# Designing a minibinder for a Streptomyces DsbA-like protein

A phenylalanine sits on a helix of this target, a DSBA-like thioredoxin domain-containing protein from Streptomyces, in a site that mixes oily side chains with acidic ones. Our binder is a helical protein of 64 residues. All structures and binding effects here are computed estimates, and none has been tested in the lab.

Target sequence: MDGARPGRLAGMNDSPARADAPVLDVWCELQCSDCRSALDDLRALRARYGDRLELRLRHFPLEKHKHAFAAAQAAEEALVQGRGWEYVEAVLGRVERLDREGEPFLVEVAGELGLDAEEFDTALIDGRHILVVDADQAEGKAIGVTGTPTYVIGGERLDGGKSQEGLRERVTEIADRLLAEQE

Starting binder: VVEEMDELVRDNDFSPNRRGHYYRFKRRYEAALRSGDGREARRFSPKRLRKLMARFQEALRAQQ

Here is the predicted structure of the unmutated complex.
């Protein structure tokens, strides 16, 4: 439900989704290589639906991934600075560097994207984004998310351990149904 | 303030990732004191640590 709270990371769309658009929530974290494949699906869904489907990235840092909590906060700061989608793509595309290098890599990517690197570095440590990340994780746990990526649309939870073609197809089926119901 | 935050983290069941977050803050703060870097000392000050502590406390309340 509530990905619309003030200050929440919402909307990975190129332009604002319609007010009545069905919502696709994707619980994800940036140290998860399977979430890299989720970006391909989200890109395809963005191209297919435009503003008729709201895509939201929801934070679910896995405890086994040492840098996932920091990376989630980094994604929030990138969103505040206007490059949230590009940042997520850049970090996931090089997840092995995040594994090896940690926070310095997160700041390096911010610099590559032209973000304010000093403010970015401060934001990774001063805790300004902790509550947003925690709220997403708590909501994910409450609805049964146990791993990443996990898709939720139309009240249906789809675990991301399946084929990406199968997940995209199922999301499309649900989205088309929900959009037809609005007519 | 550091002593208070140390107690908070010791006395509560925070995850390893969250404990690590505090320890990274603490490391930056202590390094700034040793080096005399006034900019770093302002970025990772006792006032900022109290804000971080409040966020940790809020996270505990949200977890019930």
């Amino acid at each position: 439900m509530d990905g619309a709270r003030p200050g929440r990371l919402a909307g990975m769309n190129d332009s604002p989704a319609r007010a009545d658009a069905p919502v696709l929530d994707v619980w994800c974290e940036l140290q998860c290589s399977d979430c890299r494949s989720a970006l391909d699906d989200l890109r395809a869904l963005r191209a297919r639906y435009g503003d008729r489907l709201e895509l939201r990235l929801r934070h679910f840092p896995l405890e086994k991934h040492k840098h996932a909590f920091a990376a989630a906060q980094a994604a929030e700061e990138a969103l505040v600075q206007g490059r949230g989608w590009e940042y997520v793509e850049a970090v996931l595309g090089r997840v092995e560097r995040l594994d090896r290098e940690g926070e310095p890599f997160l700041v390096e990517v911010a610099g590559e994207l032209g973000l304010d690197a000093e403010e970015f570095d401060t934001a990774l440590i001063d805790g300004r984004h902790i509550l947003v990340v925690d709220a997403d994780q708590a909501e994910g746990k409450a609805i049964g998310v146990t791993g990443t990526p996990t898709y939720v649309i139309g009240g249906e939870r789809l675990d991301g351990g399946k084929s990406q073609e199968g997940l995209r197809e199922r999301v499309t089926e649900i989205a088309d149904r929900l959009l037809a119901e609005q007519e | 303030v550091v002593e208070e935050m140390d107690e908070l983290v010791r006395d509560n069941d925070f995850s390893p990732n969250r404990r690590g977050h505090y320890y990274r803050f603490k490391r930056r703060y202590e390094a700034a004191l040793r080096s005399g870097d006034g900019r770093e000392a302002r970025r990772f000050s006792p006032k900022r640590l109290r804000k971080l502590m409040a966020r940790f406390q809020e996270a505990l309340r949200a977890q019930q």

That phenylalanine is the target's F69. Below, residues numbered up to 59 are the binder's, and higher numbers are the target's. Each mutant is built on and compared with the template, the best design so far.

## Helix 2 and the surrounding contacts

What do H21->Y and R28->F do together? The mutant comes out far behind in the prediction, with no reliable pose. In helix 2, the binder's H21 lies against the target's F69, I125 and I130 and hydrogen-bonds to Q73 and the I125 backbone, while R28 pairs with D121. Tyrosine may fit that spot poorly, and phenylalanine cannot form a salt bridge.

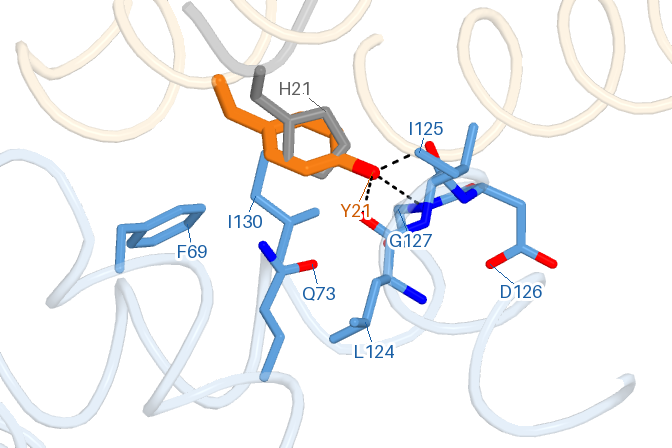
H21->Y near the target's F69, Q73, I125 and I130, with the old side chain gray, the new one orange and target residues blue. Here and below, any dashes link polar atoms that lie close in one sampled model; only those that persist from model to model count as bonds in the text.

How about F44->Q with R55->K? Predicted affinity falls. The binder's loop residue F44 rests on the target's I125, which glutamine only grazes, so lost hydrophobic contact is a plausible cause. In helix 4, position 55 moves from L131 to G127.

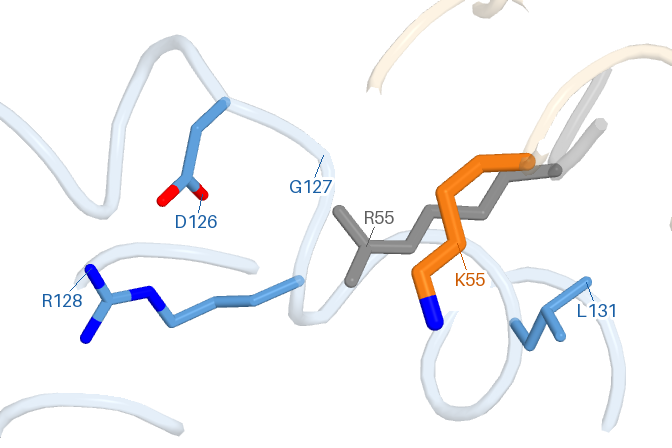
R55->K beside the target's D126, G127, R128 and L131.

Can helix 2 take P16->K, R18->I and H21->I? The trio is predicted to diminish binding sharply, and no dependable pose emerges. P16 has no lasting contact, but R18 leans on the target's F69 and pairs with D134. Isoleucines can reproduce neither that salt bridge nor the hydrogen bonds of H21.

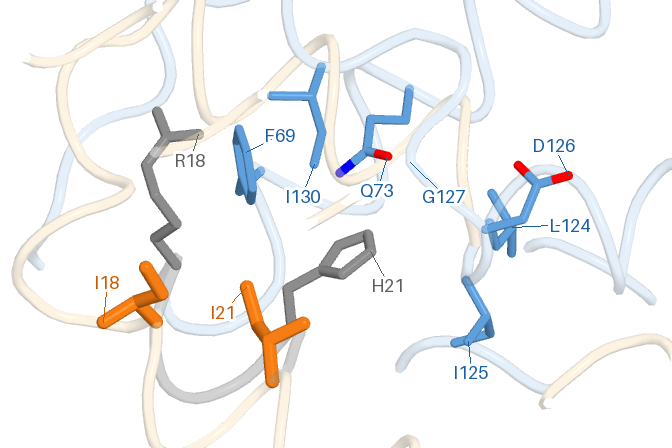
H21->I and R18->I laid onto the template's pose, near the target's F69, Q73 and I130.

What happens with R28->Y and R39->L? They are expected to reduce affinity, and the binder's placement becomes uncertain. R28 and helix 3's R39 pair with the target's D121 and E118, respectively. Neutral replacements presumably weaken the attraction to this acidic stretch.

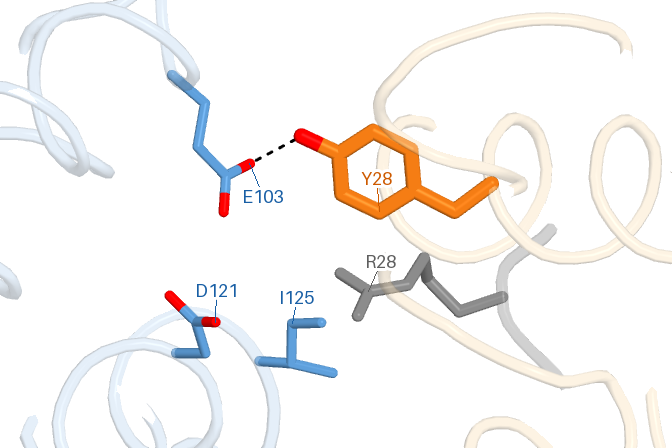
R28->Y with the target's E103, D121 and I125.

And S15->E with R18->D? Predicted affinity falls steeply, with no trustworthy pose. The binder's loop residue S15 just brushes the target's E63, and R18 pairs with D134. Both swaps put an acid near an acid, so repulsion is a likely explanation.

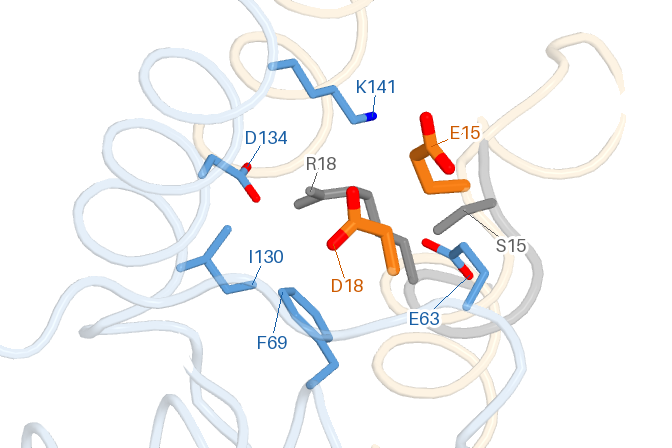
R18->D and S15->E laid onto the template's pose, near the target's E63, F69 and D134.

## Helix 3, its loop and their neighbors

Where do H21->V and R43->N lead? This mutant lands far behind in the prediction and finds no settled position. In helix 3, R43 forms a salt bridge with the target's D121 and hydrogen-bonds to T122 and the E118 backbone. Asparagine lacks its reach and charge, while valine gives up the ring and polar atoms of H21.

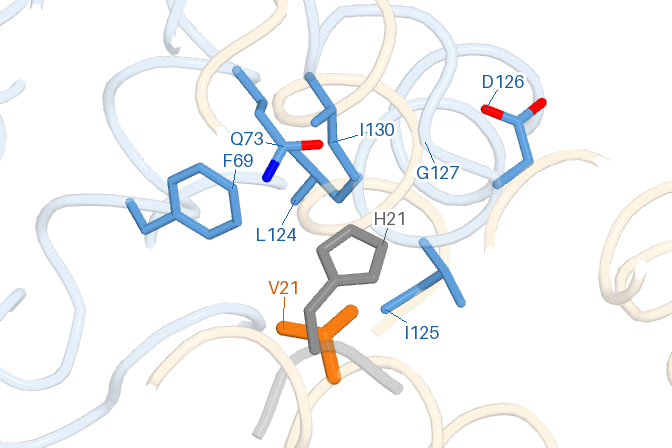
H21->V laid onto the template's pose, among the target's F69, Q73, I125 and I130.

What comes of R39->W and F44->Q? The pair is predicted to diminish binding. Neither new side chain keeps a steady hold, so their contacts with the target's E118 and I125 disappear. The binder's R43 also loses hydrogen bonds and R48 its salt bridge to D126, suggesting that this whole edge loosens.

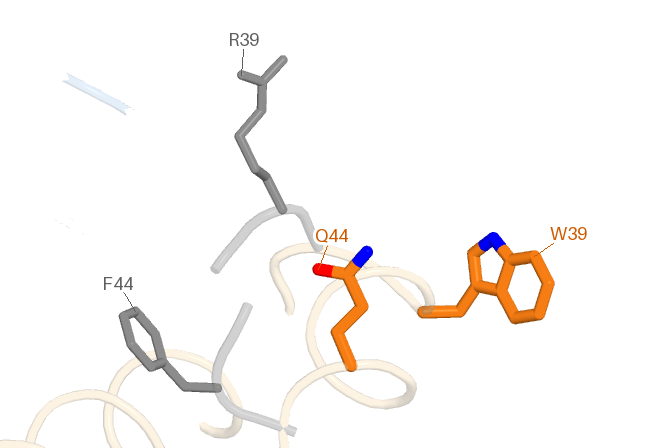
F44->Q and R39->W, with the old binder laid onto the new pose and no target residue close enough to draw.

How does the binder respond to R28->N and R43->D? Affinity is expected to drop heavily, and the model offers no firm pose. Both arginines pair with the target's D121. Removing them and adding an aspartate probably turns local attraction into repulsion.

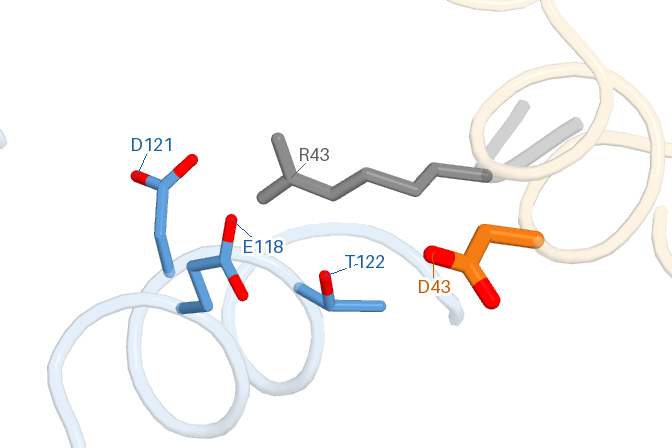
R43->D beside the target's E118, D121 and T122.

What about H21->Y, R43->K and A59->K? The prediction puts this mutant far behind, without a reliable pose. Lysine keeps the charge at 43, though not arginine's hydrogen-bonding geometry, and A59 only skims the target's D134. Tyrosine at 21 is again a suspect, but it has not been tried alone.

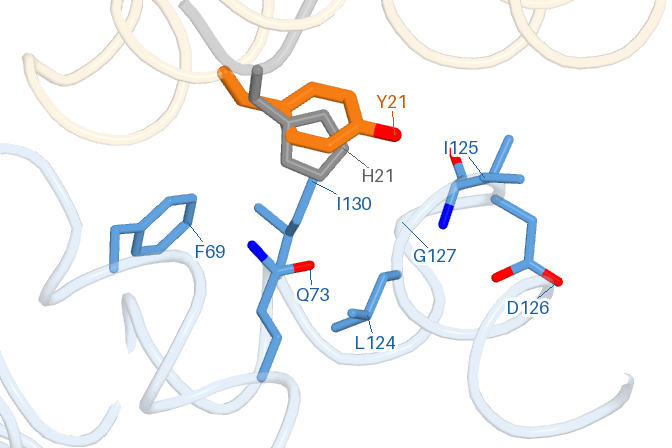
H21->Y with the target's F69, Q73, I125 and I130.

## Helix 4 and the surface around G127

What follows from R24->I, F44->E and R55->K? Predicted affinity plunges, and no convincing pose remains. The binder's R24 can no longer pair with the target's E103, and an acid replaces the ring on I125, close to acidic D121 and D126. Either change could outweigh the conservative swap at 55, which starts out against L131.

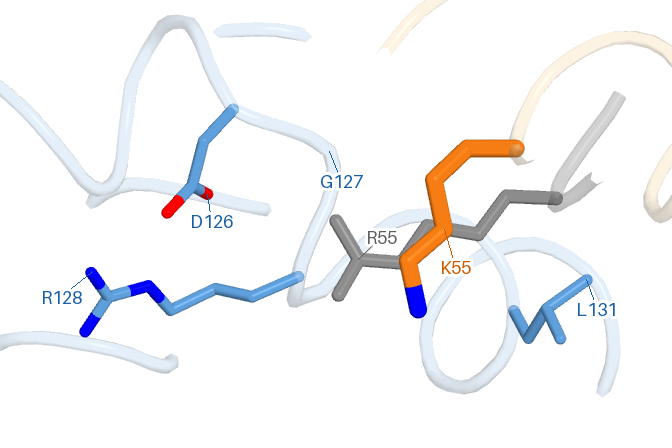
R55->K near the target's G127, R128 and L131.

How do K51->L and R55->N fare? They come out ahead in the prediction, and this mutant becomes the template. K51 has no lasting contact, whereas leucine packs against the target's D126. N55 leaves L131 and hydrogen-bonds to the backbone of G127, a good match for a short amide because glycine has no side chain in the way.

The pose shifts too. The binder's S15 and N17 gain hydrogen bonds to D134, and N17 to Q137, while R18, R28 and R39 lose their salt bridges. Those bridges appear dispensable in this arrangement.

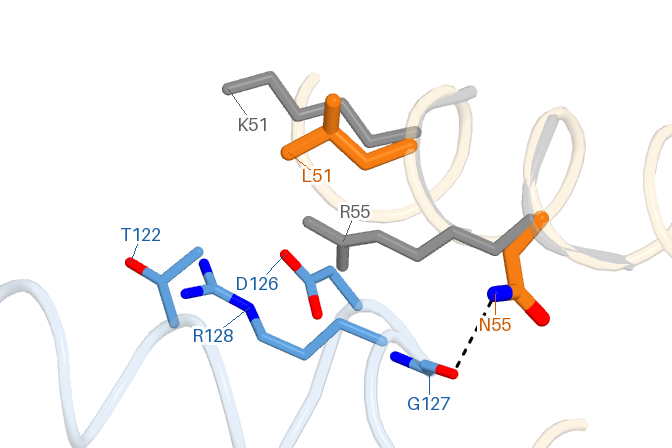
R55->N and K51->L near the target's T122, D126 and G127, with the old binder laid onto the new pose.

## The patch between F69 and I130

What is the effect of H21->F, F44->N and L52->Y? They are expected to reduce affinity greatly, leaving the pose unresolved. The swaps remove the hydrogen bonds of H21, take the ring off the target's I125 and enlarge helix 4's L52, which sits against D126. The blame cannot be assigned to any one of them.

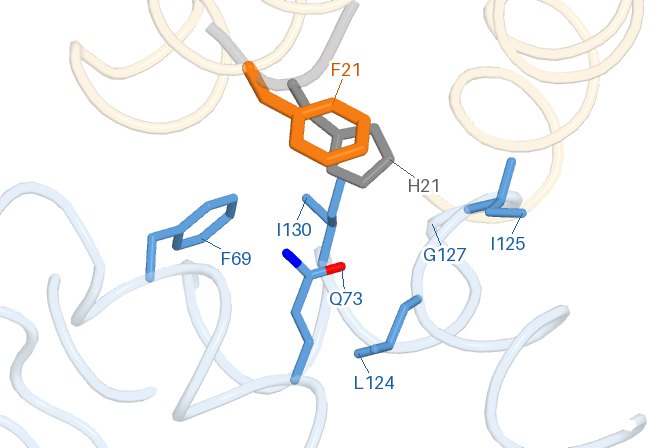
H21->F among the target's F69, Q73, I125 and I130.

And H21->F with A59->V? This pair is predicted to boost binding, and both swaps join the template. In a shifted pose, F21 trades histidine's hydrogen bonds for packing on the target's F69, A70 and Q73. V59 reaches D134, where alanine had no steady contact, and R18 regains its salt bridge to D134.

Better nonpolar packing may explain the gain, though the swaps share the credit. The previous mutant's loss now seems more likely to come from position 44 or 52.

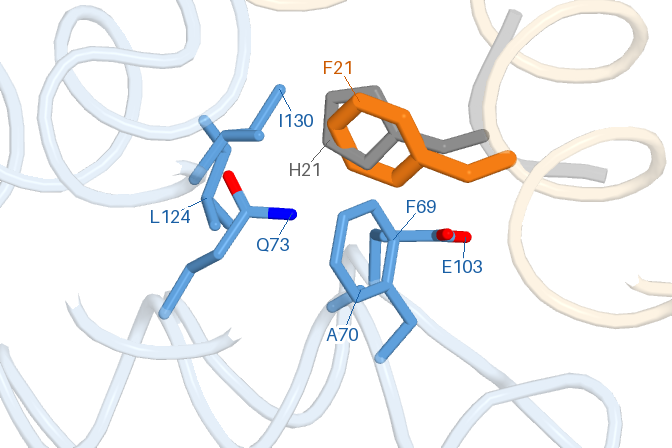
H21->F near the target's F69, A70 and Q73, with the old binder laid onto the new pose.

What do E7->R, R18->L and E58->A bring? Predicted affinity rises, and all three are carried forward. L18 gives up arginine's bonds to the target's D134 and Q137 but packs on both F69 and I130. F21 now reaches I130 as well, and N17 gains P61 and Q137.

A more continuous hydrophobic patch seems the likeliest reason, even though R24 loses its salt bridge to E103. Helix 1's R7 makes no steady contact and A58 keeps little of glutamate's contact with L131, so their contributions are unclear.

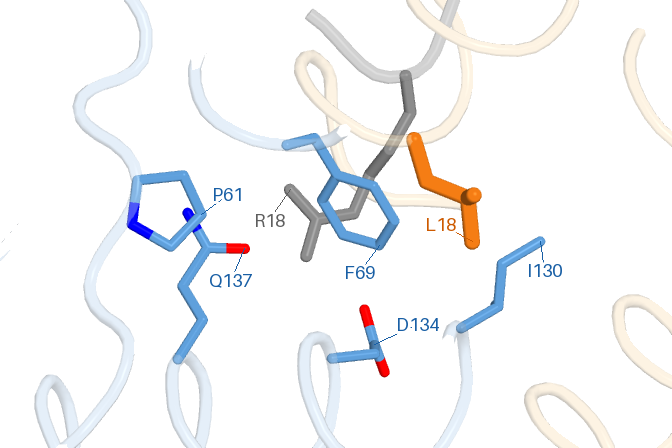
R18->L among the target's P61, F69, I130, D134 and Q137.

What happens under P16->F, L18->I and N55->I? The mutant falls far behind in the prediction. It adopts a different pose in which none of these positions holds the target. P16 had rested on E63, L18 on F69 and I130, and N55 had hydrogen-bonded to the D126 and G127 backbone. Isoleucine cannot make those bonds, and its branching may fit less well than leucine's at 18.

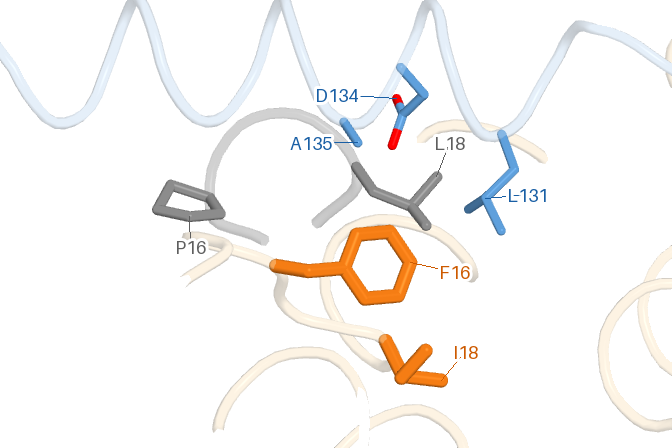
L18->I and P16->F with the target's L131, D134 and A135, the old binder laid onto the new pose.

## The helix 2 face, from P61 to I125

How do F21->H, R28->F and L52->Y play out? They are predicted to diminish binding severely. H21 hydrogen-bonds to the target's Q73 but loses A70, F28 packs on I125, and Y52 touches D126 and G127 without L52's backbone hydrogen bond. As the pose shifts, N17 lets go of P61, L62 and Q137, which may cost more than the new contacts repay.

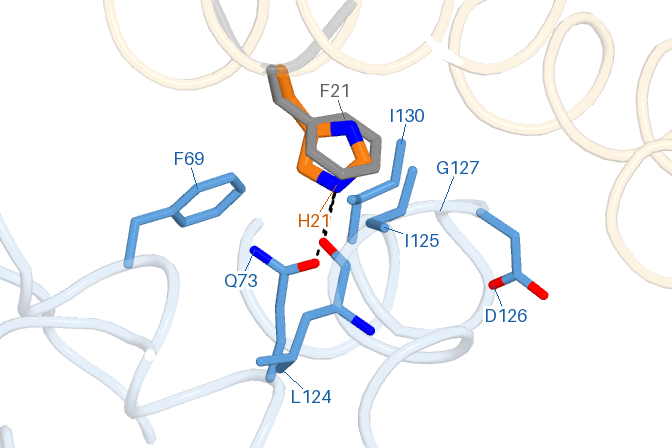
F21->H near the target's F69, Q73, I125 and I130, with the old binder laid onto the new pose.

What about F25->Y with R28->F? Predicted affinity declines. F25 packs on the target's I125, but tyrosine hardly reaches it, perhaps because its hydroxyl is awkward against a nonpolar surface. F28 finds no steady partner where arginine was already marginal. F21 also slips off A70.

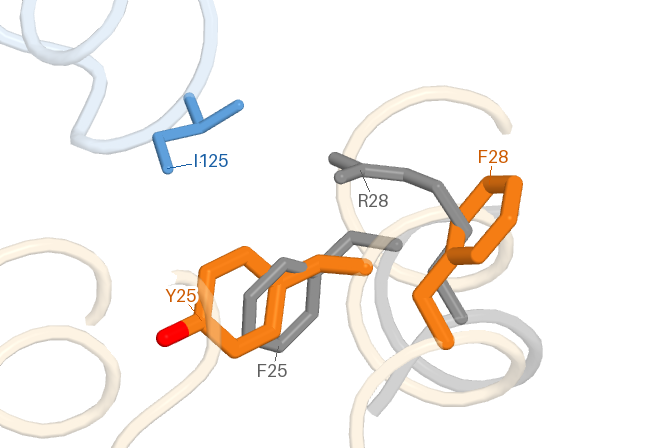
R28->F and F25->Y beside the target's I125, with the old binder laid onto the new pose.

Where do N17->H, F21->H and N55->R leave the binder? Behind the template in the prediction. H17 keeps the hydrogen bond to the target's L62 backbone but loses P61 and Q137. H21 exchanges packing on F69 and A70 for hydrogen bonds. R55 loses the bond to G127 and lies against R128, a like charge. R24 and R39 regain salt bridges, apparently too little to compensate.

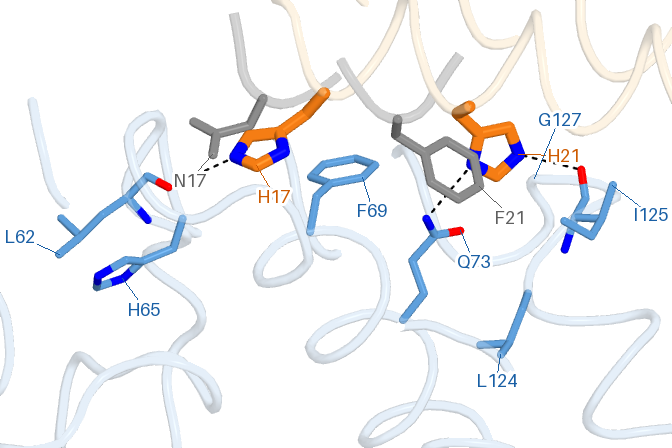
N17->H and F21->H near the target's L62, H65, F69, Q73 and I125.

## The whole interface

The best design carries E7->R, R18->L, H21->F, K51->L, R55->N, E58->A and A59->V. It comes out far ahead of the starting binder in the prediction, with a confidently modeled interface.

Final binder: VVEEMDRLVRDNDFSPNLRGFYYRFKRRYEAALRSGDGREARRFSPKRLRLLMANFQAVLRAQQ

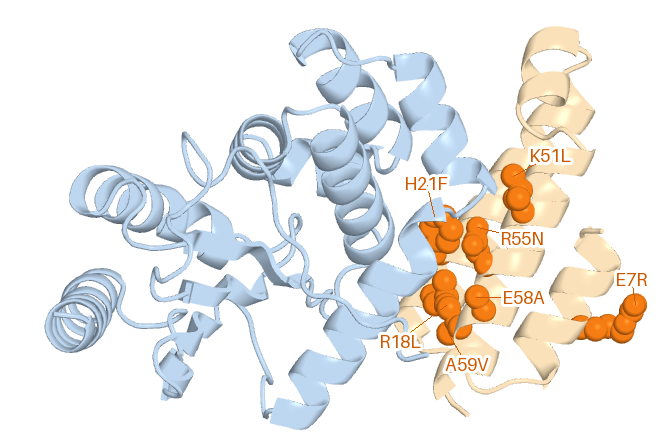
The final complex, with the target pale blue, the binder pale orange and side chains that differ from the start as orange spheres.

The predictions favor a hydrophobic center, with the binder's L18 and F21 on the target's F69 and I130, F56 also on I130, and F25 and F44 on I125. At the edges they favor short amides: N17 for the L62 backbone and Q137, and N55 for the D126 and G127 backbone. In helix 4, modest nonpolar side chains suit 51, 52 and 59, while helix 3's R43 supplies a positive partner for D121.

They disfavor acids at 18 or 43, polar residues at 44, tyrosine at 21 or 52, isoleucine or valine at 21, and aromatic rings at 28. Because every swap came with others, these are trends rather than isolated effects. Despite this target's many acids, the models favor close packing and well-placed hydrogen bonds over keeping every salt bridge.